Biochemist: An arginine on a target loop stands out at this site, with a tryptophan, a tyrosine, a glutamate and a leucine from the binder gathered around it. The target is a TIGR03067 domain-containing protein from Crateriforma, possibly just one domain of it, and the binder is an 82-residue minibinder.

Target sequence: MKTMLILFAAGMLATLAAGDSAESDLKRMQGEWTAIDDEEKVVMVVAKTNLEYRNPKTGEWFKAEFSLDPSTSPKQINATIKDGAIDEFKGKESLGIYRFADGRLEIAACRPGETEGPKDFDDPRCRRLEFTKD

Starting binder: DEKKVKELLKLVKYVEEGDIKKVKKFFREHKASPIGWYKNQILRLARMPKDDKKRKEKIKKFREAVKKGDEESLLDFFRNNQ

Folding the sequences together gives this model.
């Protein structure tokens, strides 16, 4: 057997070690998160597959049930709005992407009801927030 | 509704002026509004150079969408002018 096959196997182990499962990422998301959105403090609370988002300055809030797909690049988070300040969004899906970096959780998500999610974190069609865990 | 159109035309004016503070203030004062999901697109438009021909065209289309007074016209603008 060639030595190069062993090096590729080591590289595959590093890839598997860097790959995250939905269960692993879901566990990392649990708890209370805070972000600054254009000088406004916003809070997101995650419990199991449910999240609640609030912006107390504007009165915006929603509750959603979400799913994760970490097999994509960027990783996807898709949330179905269950309740919120804007009745029009109830039952609609917000398509988003997420990543963990330096103990922070970055999320970019499109308006509930849009059928195309963000292409990247600089997509202007989306709301982009960088959360810090409290 | 005429009140919503009148308020949104103020937003268009702030965007045309490039008045970032007034655009941000608009979103703070219009809490729980669906248009808030387009704040970043609107700020990007407001920050474009004033002599950019694409800026002038996009603001004209934004104003036209607002004047139609329906949500779908606004959604079409934001989907198609990115």
């Amino acid at each position: 057997m060639k030595t190069m096959l062993i090096l590729f196997a080591a590289g595959m182990l590093a890839t598997l070690a860097a790959g995250d499962s939905a269960e692993s990422d879901l566990k990392r998301m649990q708890g209370e998160w805070t972000a600054i959105d254009d000088e406004e403090k916003v809070v997101m609370v995650v419990a199991k597959t449910n999240l609640e988002y609030r912006n107390p300055k504007t009165g915006e809030w929603f509750k959603a049930e979400f799913s994760l797909d970490p097999s994509t690049s960027p990783k996807q988070i898709n949330a179905t709005i269950k309740d919120g300040a804007i009745d029009e969004f109830k039952g609609k899906e917000s398509l988003g992407i997420y990543r963990f970096a330096d103990g922070r959780l970055e999320i970019a998500a499109c308006r509930p009801g849009e059928t195309e999610g963000p292409k990247d974190f600089d997509d202007p069609r989306c709301r982009r927030l960088e959360f810090t865990k409290d | 509704d005429e009140k919503k159109v009148k308020e949104l035309l103020k937003l268009v004016k702030y965007v045309e002026e490039g008045d970032i503070k007034k655009v941000k203030k608009f979103f703070r004062e219009h809490k729980a509004s669906p248009i808030g999901w387009y704040k970043n697109q609107i700020l990007r438009l407001a920050r474009m150079p004033k002599d950019d021909k694409k800026r002038k065209e996009k603001i004209k289309k934004f104003r036209e969408a607002v004047k139609k007074g329906d949500e779908e016209s606004l959604l079409d603008f934001f989907r198609n002018n990115q």

Structural biologist: Every structure here is computed, and every verdict on binding is drawn from those predictions, with nothing measured. Each mutant of the binder is compared with the template, the best design up to that point.

Biochemist: What happens with P34->L and Q41->D, both in helix 3? The proline rests on target I86, and the glutamine on target P124 and R125.

Structural biologist: That is a predicted loss. The mutant has no reliable placement on the target, and either substitution could be responsible.

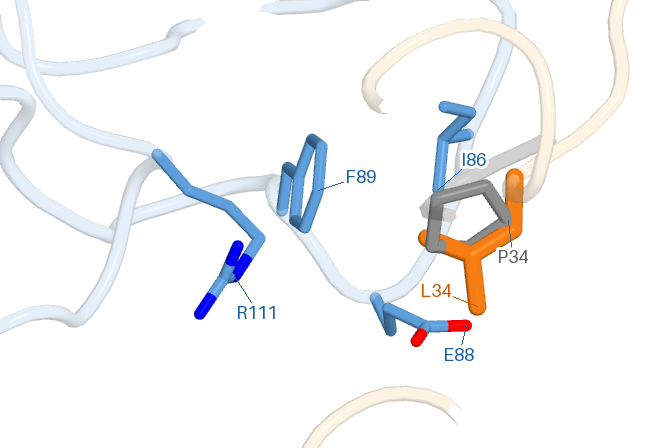
P34->L near target I86, E88, F89 and R111, with the old side chain gray, the new one orange and target residues blue. In every panel, a dashed line is a polar contact in that particular model; the text goes by what most predictions agree on, which may be fewer bonds.

Biochemist: And P34->F alone, replacing that same contact with target I86?

Structural biologist: It is less likely to bind, by the model, and its contacts are uncertain. Phenylalanine may be too bulky, or proline's rigid backbone may help to start the helix.

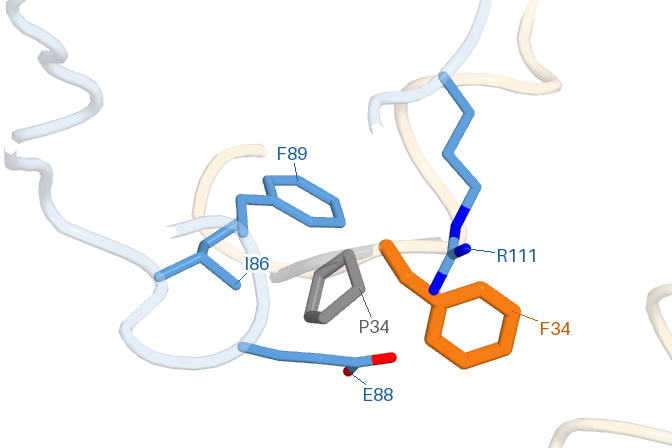
P34->F beside target I86, E88, F89 and R111.

Biochemist: How about P34->I with K39->Y? Besides the proline on target I86, this replaces a lysine that forms salt bridges with target D37 and D38.

Structural biologist: A predicted loss, with no dependable pose. Every mutant lacking the proline has fallen behind, though removing a positive charge beside two aspartates could also contribute.

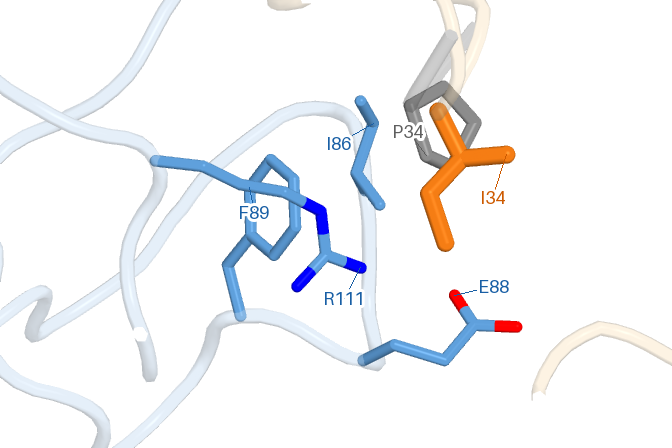
P34->I with target I86, E88, F89 and R111.

Biochemist: Suppose K39->Y comes with W37->Y. The tryptophan, also in helix 3, nestles among target F89, A109, C110, R111, P112 and R127.

Structural biologist: The model makes this mutant less likely to bind and cannot place it with confidence. Tyrosine may fill that pocket less fully than the broad indole ring, but its effect is mixed with that of losing the lysine.

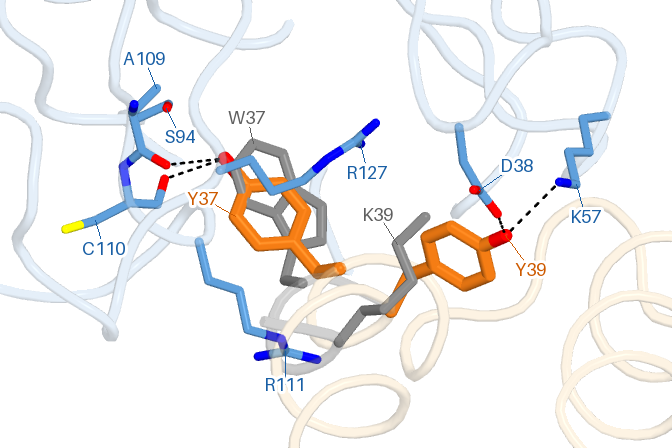
W37->Y and K39->Y among target D38, K57, S94, A109, C110, R111 and R127.

Biochemist: What of A32->L, in the loop before helix 3? The alanine only grazes target T58, G59, E60, A85 and I86.

Structural biologist: The prediction is essentially unchanged, so the template stays. Leucine skims the same residues, and binder K39 loses its bridge to target D37. The extra bulk seems to find little to grip.

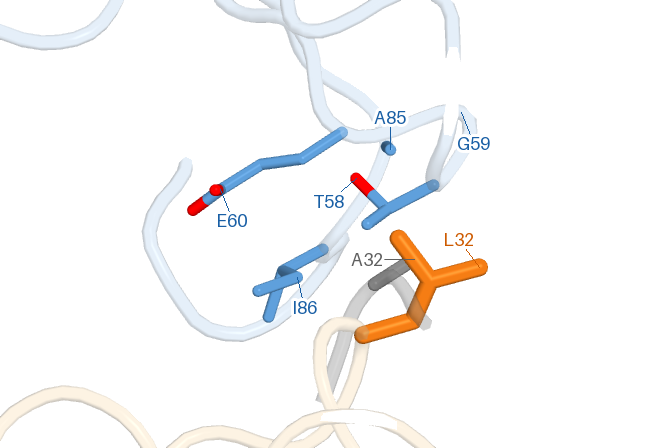
A32->L near target T58, G59, E60, A85 and I86.

Biochemist: Next door, binder K31 leans on target T58. What does K31->Q do?

Structural biologist: It comes out about level. Glutamine keeps the contact, which suggests that the lysine's charge adds little here.

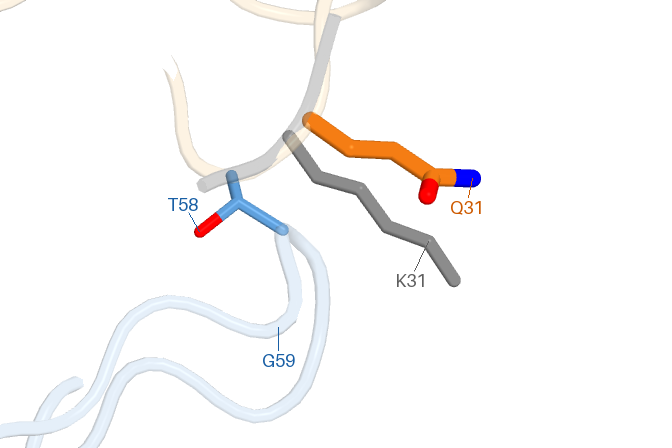
K31->Q beside target T58 and G59.

Biochemist: And trimming that lysine on target T58 right back, with K31->A?

Structural biologist: Again there is no real change. Even alanine reaches the threonine, so a long side chain appears unnecessary.

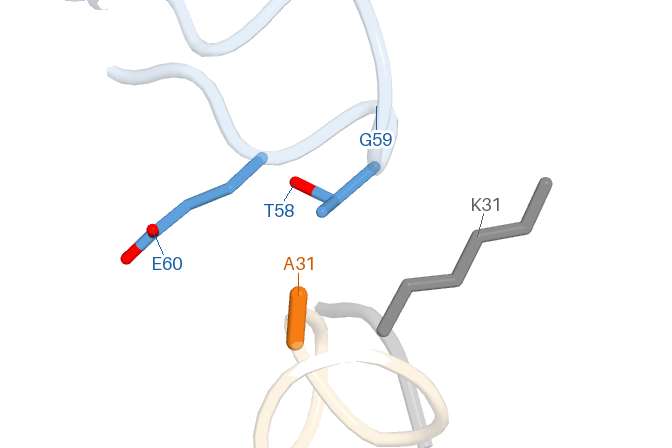
K31->A with target T58, G59 and E60.

Biochemist: What about R28->K together with W37->Y? The arginine, in helix 2, lies against target E40, and the tryptophan occupies its pocket by target F89.

Structural biologist: The pair gives a predicted loss and no trustworthy pose. Both mutants with this tyrosine fare worse, which casts suspicion on it, although neither isolates it.

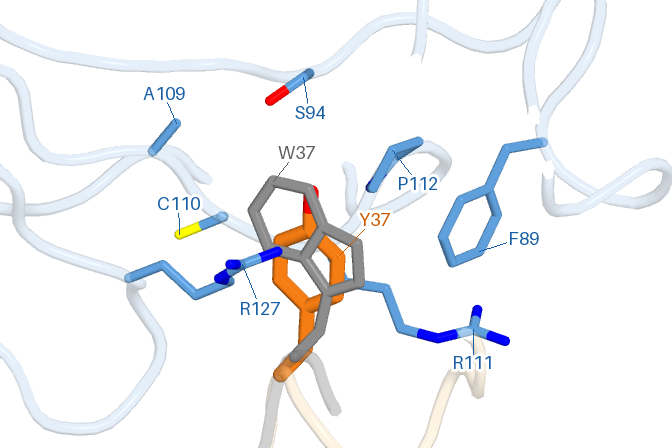
W37->Y among target F89, S94, A109, C110, R111, P112 and R127.

Biochemist: Then take R28->L alone, removing the arginine beside target E40.

Structural biologist: By the model, it is about as likely to bind as the template. Leucine meets target K57 instead. Binder K39 switches its bridge from target D37 to E40, binder Q41 gains a hydrogen bond to the target's P124 backbone, and binder N40 loses one to the target's C126 backbone. These exchanges may cancel out.

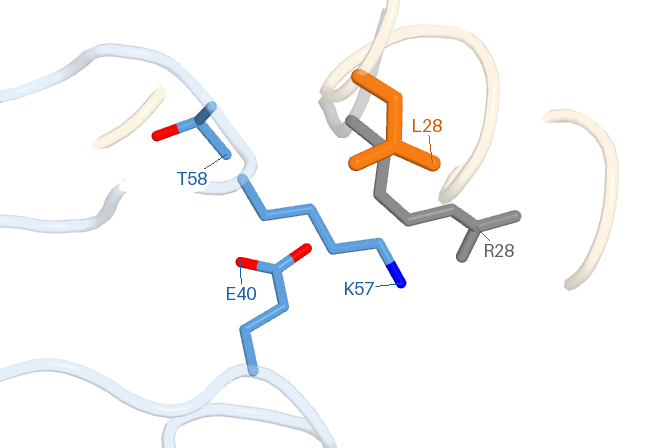
R28->L near target E40, K57 and T58.

Biochemist: The tryptophan's neighbors include target R111 and R127. How does W37->E fare?

Structural biologist: It brings a large predicted loss, with no credible placement. Despite those arginines, the pocket probably needs a broad ring. Glutamate covers much less surface, and its charge is costly to take out of water.

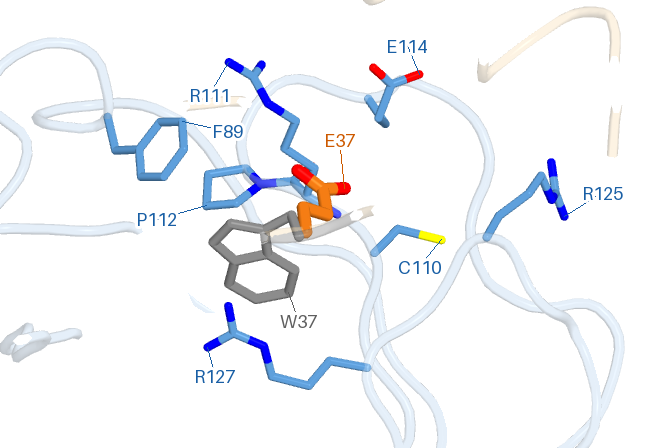
W37->E laid onto the earlier design's pose, with target F89, C110, R111, P112, E114, R125 and R127.

Biochemist: What if A32->L is paired with Q82->N? The alanine sits loosely near target E60 and I86, and the terminal glutamine touches target R125.

Structural biologist: That is roughly a draw, and the starting design remains the template. Leucine now settles against target E60 and asparagine keeps target R125. Binder K24 and P34 lose their packing with target D38 and I86, respectively, perhaps offsetting the new contact.

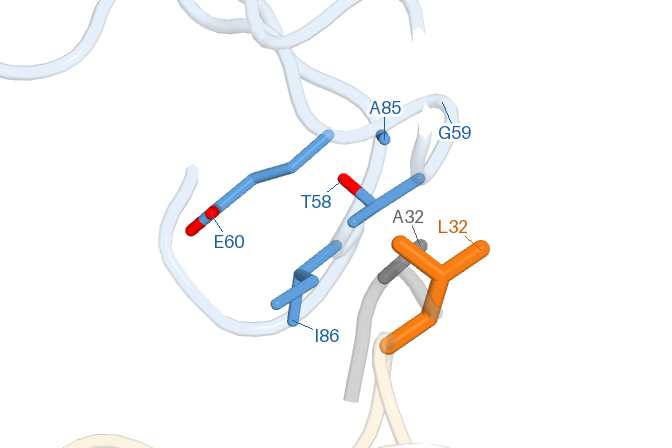
A32->L beside target T58, G59, E60, A85 and I86.

Biochemist: And A32->K, at that same lightly touching loop position?

Structural biologist: This is a predicted gain, and it becomes the template. Lysine merely brushes target A85 and I86, so its own contacts don't explain the result. Binder K24 trades packing on target D38 for a bridge to target E39, binder R28 reaches target T58, and binder P34 reaches target E88. Meanwhile binder K39 loses target D38, and binder N40 its bond to target C126. Added positive charge may suit this acidic neighborhood, which would fit leucine making no difference.

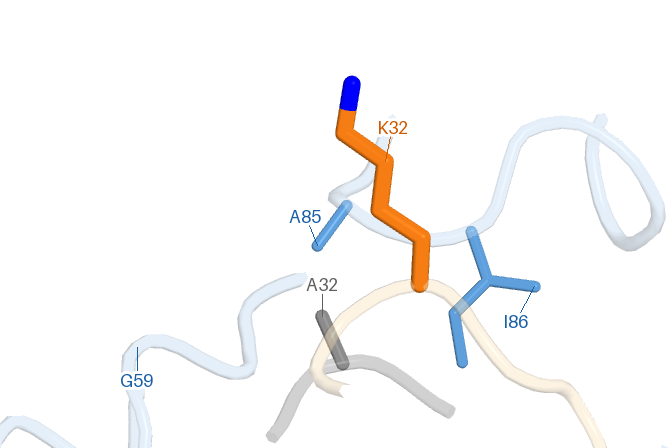
A32->K near target G59, A85 and I86.

Biochemist: In helix 3, binder Y38 lies against target R111. What follows from Y38->E?

Structural biologist: The mutant is more likely to bind, by the model, so the glutamate joins K32 in the template. It forms a salt bridge with target R111, and the backbone of binder P34 gains a hydrogen bond to that arginine, while binder W37 loses one to the target's A109 backbone. Charge pairing seems to suit this spot better than ring packing.

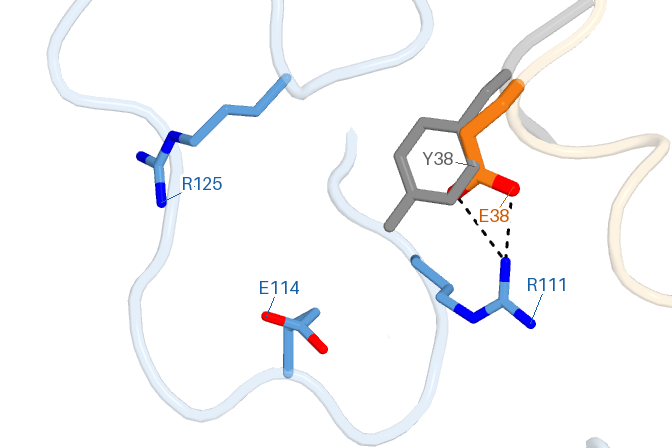
Y38->E with target R111, E114 and R125.

Biochemist: Back in the loop, what about K31->V with S33->L? The lysine now contacts target G59, and the serine hardly reaches target I86.

Structural biologist: Together they give a predicted gain, and both are carried forward. Valine fits against target G59 and E60, leucine stays at the fringe of target I86, and binder K39 loses its bridge to target D37. Snugger packing or a different loop shape might help, but neither substitution can be credited alone.

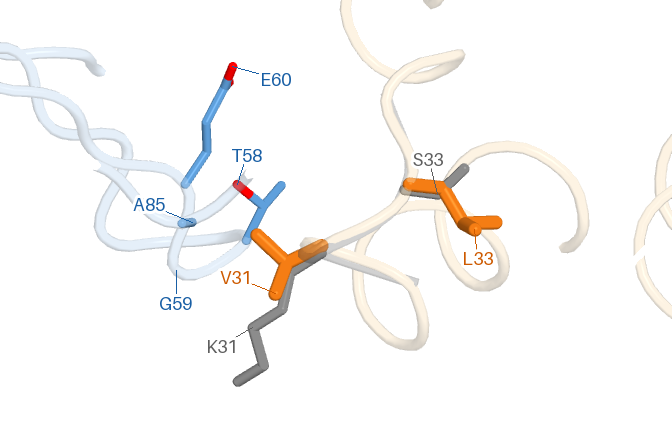
K31->V and S33->L near target T58, G59, E60 and A85.

Biochemist: How about I35->A in helix 3 with E71->P in helix 5? The isoleucine only skims target R111, while the glutamate forms a salt bridge with it.

Structural biologist: This mutant is far less likely to bind, by the model, and its pose is unresolved. Proline removes the charge and may disrupt the helix, while alanine could weaken the binder's own packing. The two effects can't be separated.

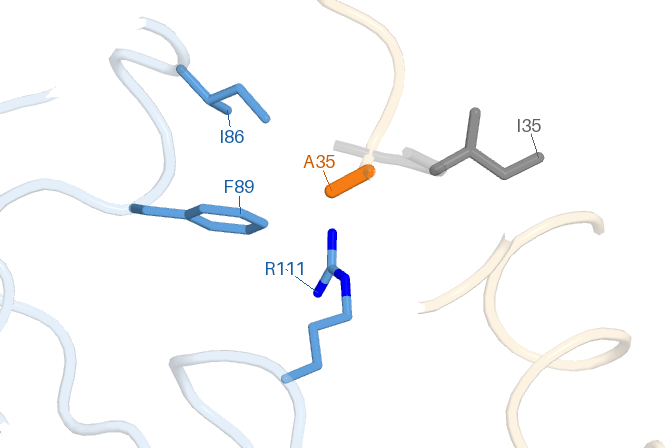
I35->A beside target I86, F89 and R111.

Biochemist: What does E38->W do, replacing the other glutamate paired with target R111?

Structural biologist: The predicted loss is large. Tryptophan lies against the arginine but cannot form the salt bridge. Binder K39 regains target D37 and D38, and binder N40 its bond to target C126. However, binder K24 loses its hydrogen bond to target D38 and its bridge to target E39, and binder V31 leaves target G59. Both aromatics trail glutamate here, pointing to the value of the charge.

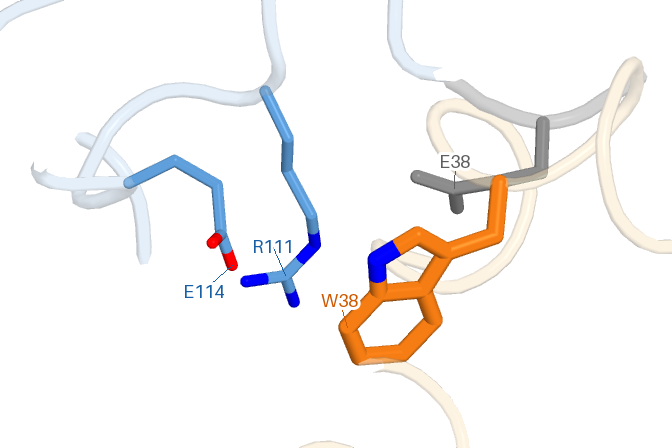
E38->W with target R111 and E114.

Biochemist: And Q41->M? The glutamine rests on target P124 and hydrogen bonds to its backbone.

Structural biologist: Binding becomes much less likely, by the model, so the template stands. Methionine touches target P124 and R125 but cannot donate that hydrogen bond, a plausible cause. Binder K24 and V31 lose the same interactions as in the previous mutant, and new contacts with target D38 and T58 apparently fail to compensate.

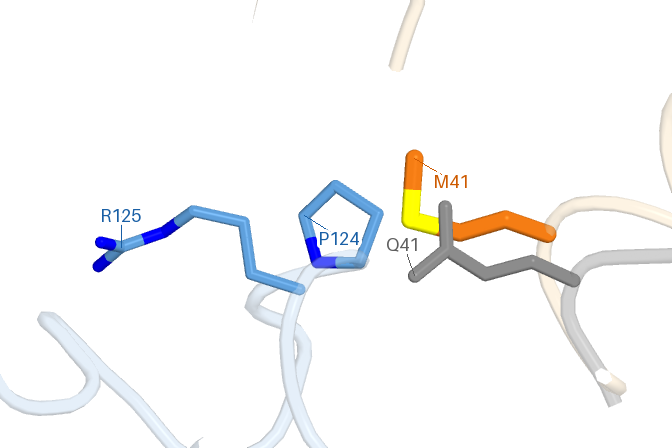
Q41->M beside target P124 and R125.

Biochemist: Which design comes out best overall?

Structural biologist: The one carrying K31->V, A32->K, S33->L and Y38->E. It shows a large predicted gain over the start, with a confidently modelled interface.

Final binder: DEKKVKELLKLVKYVEEGDIKKVKKFFREHVKLPIGWEKNQILRLARMPKDDKKRKEKIKKFREAVKKGDEESLLDFFRNNQ

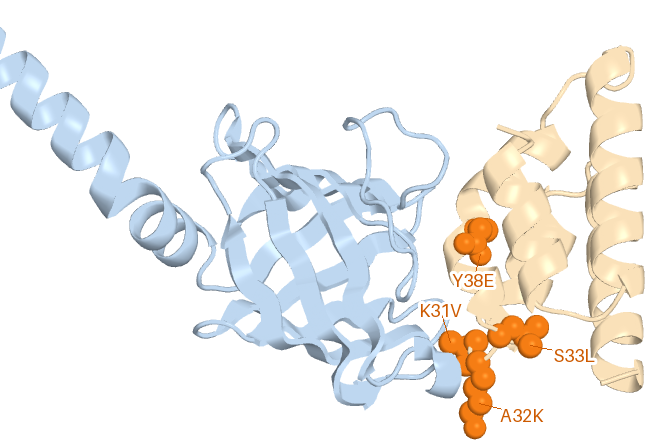
The whole final complex, with the target pale blue, the binder pale orange and the side chains that differ from the start as orange spheres.

Biochemist: So what does this target want from a binder?

Structural biologist: The predictions favor an interface built on helix 3. That means proline at binder position 34 against target I86, E88 and F89, tryptophan at 37 in the pocket by target F89 and P112, and a hydrogen bond donor such as glutamine at 41 for the target's P124 backbone.

They also favor matched charges. Binder E38 and E71 pair with target R111, while binder K24, K39, R47 and R79 meet the target's acidic D38, E39, E40 and E114. The binder's loop is more tolerant, doing best with lysine at 32 flanked by valine and leucine.

The things to avoid in the binder are an acid at 37, an aromatic at 38, methionine at 41 and bulky replacements for P34. Tyrosine at 37 or 39, alanine at 35 and proline at 71 also look risky, though they appear only in paired substitutions.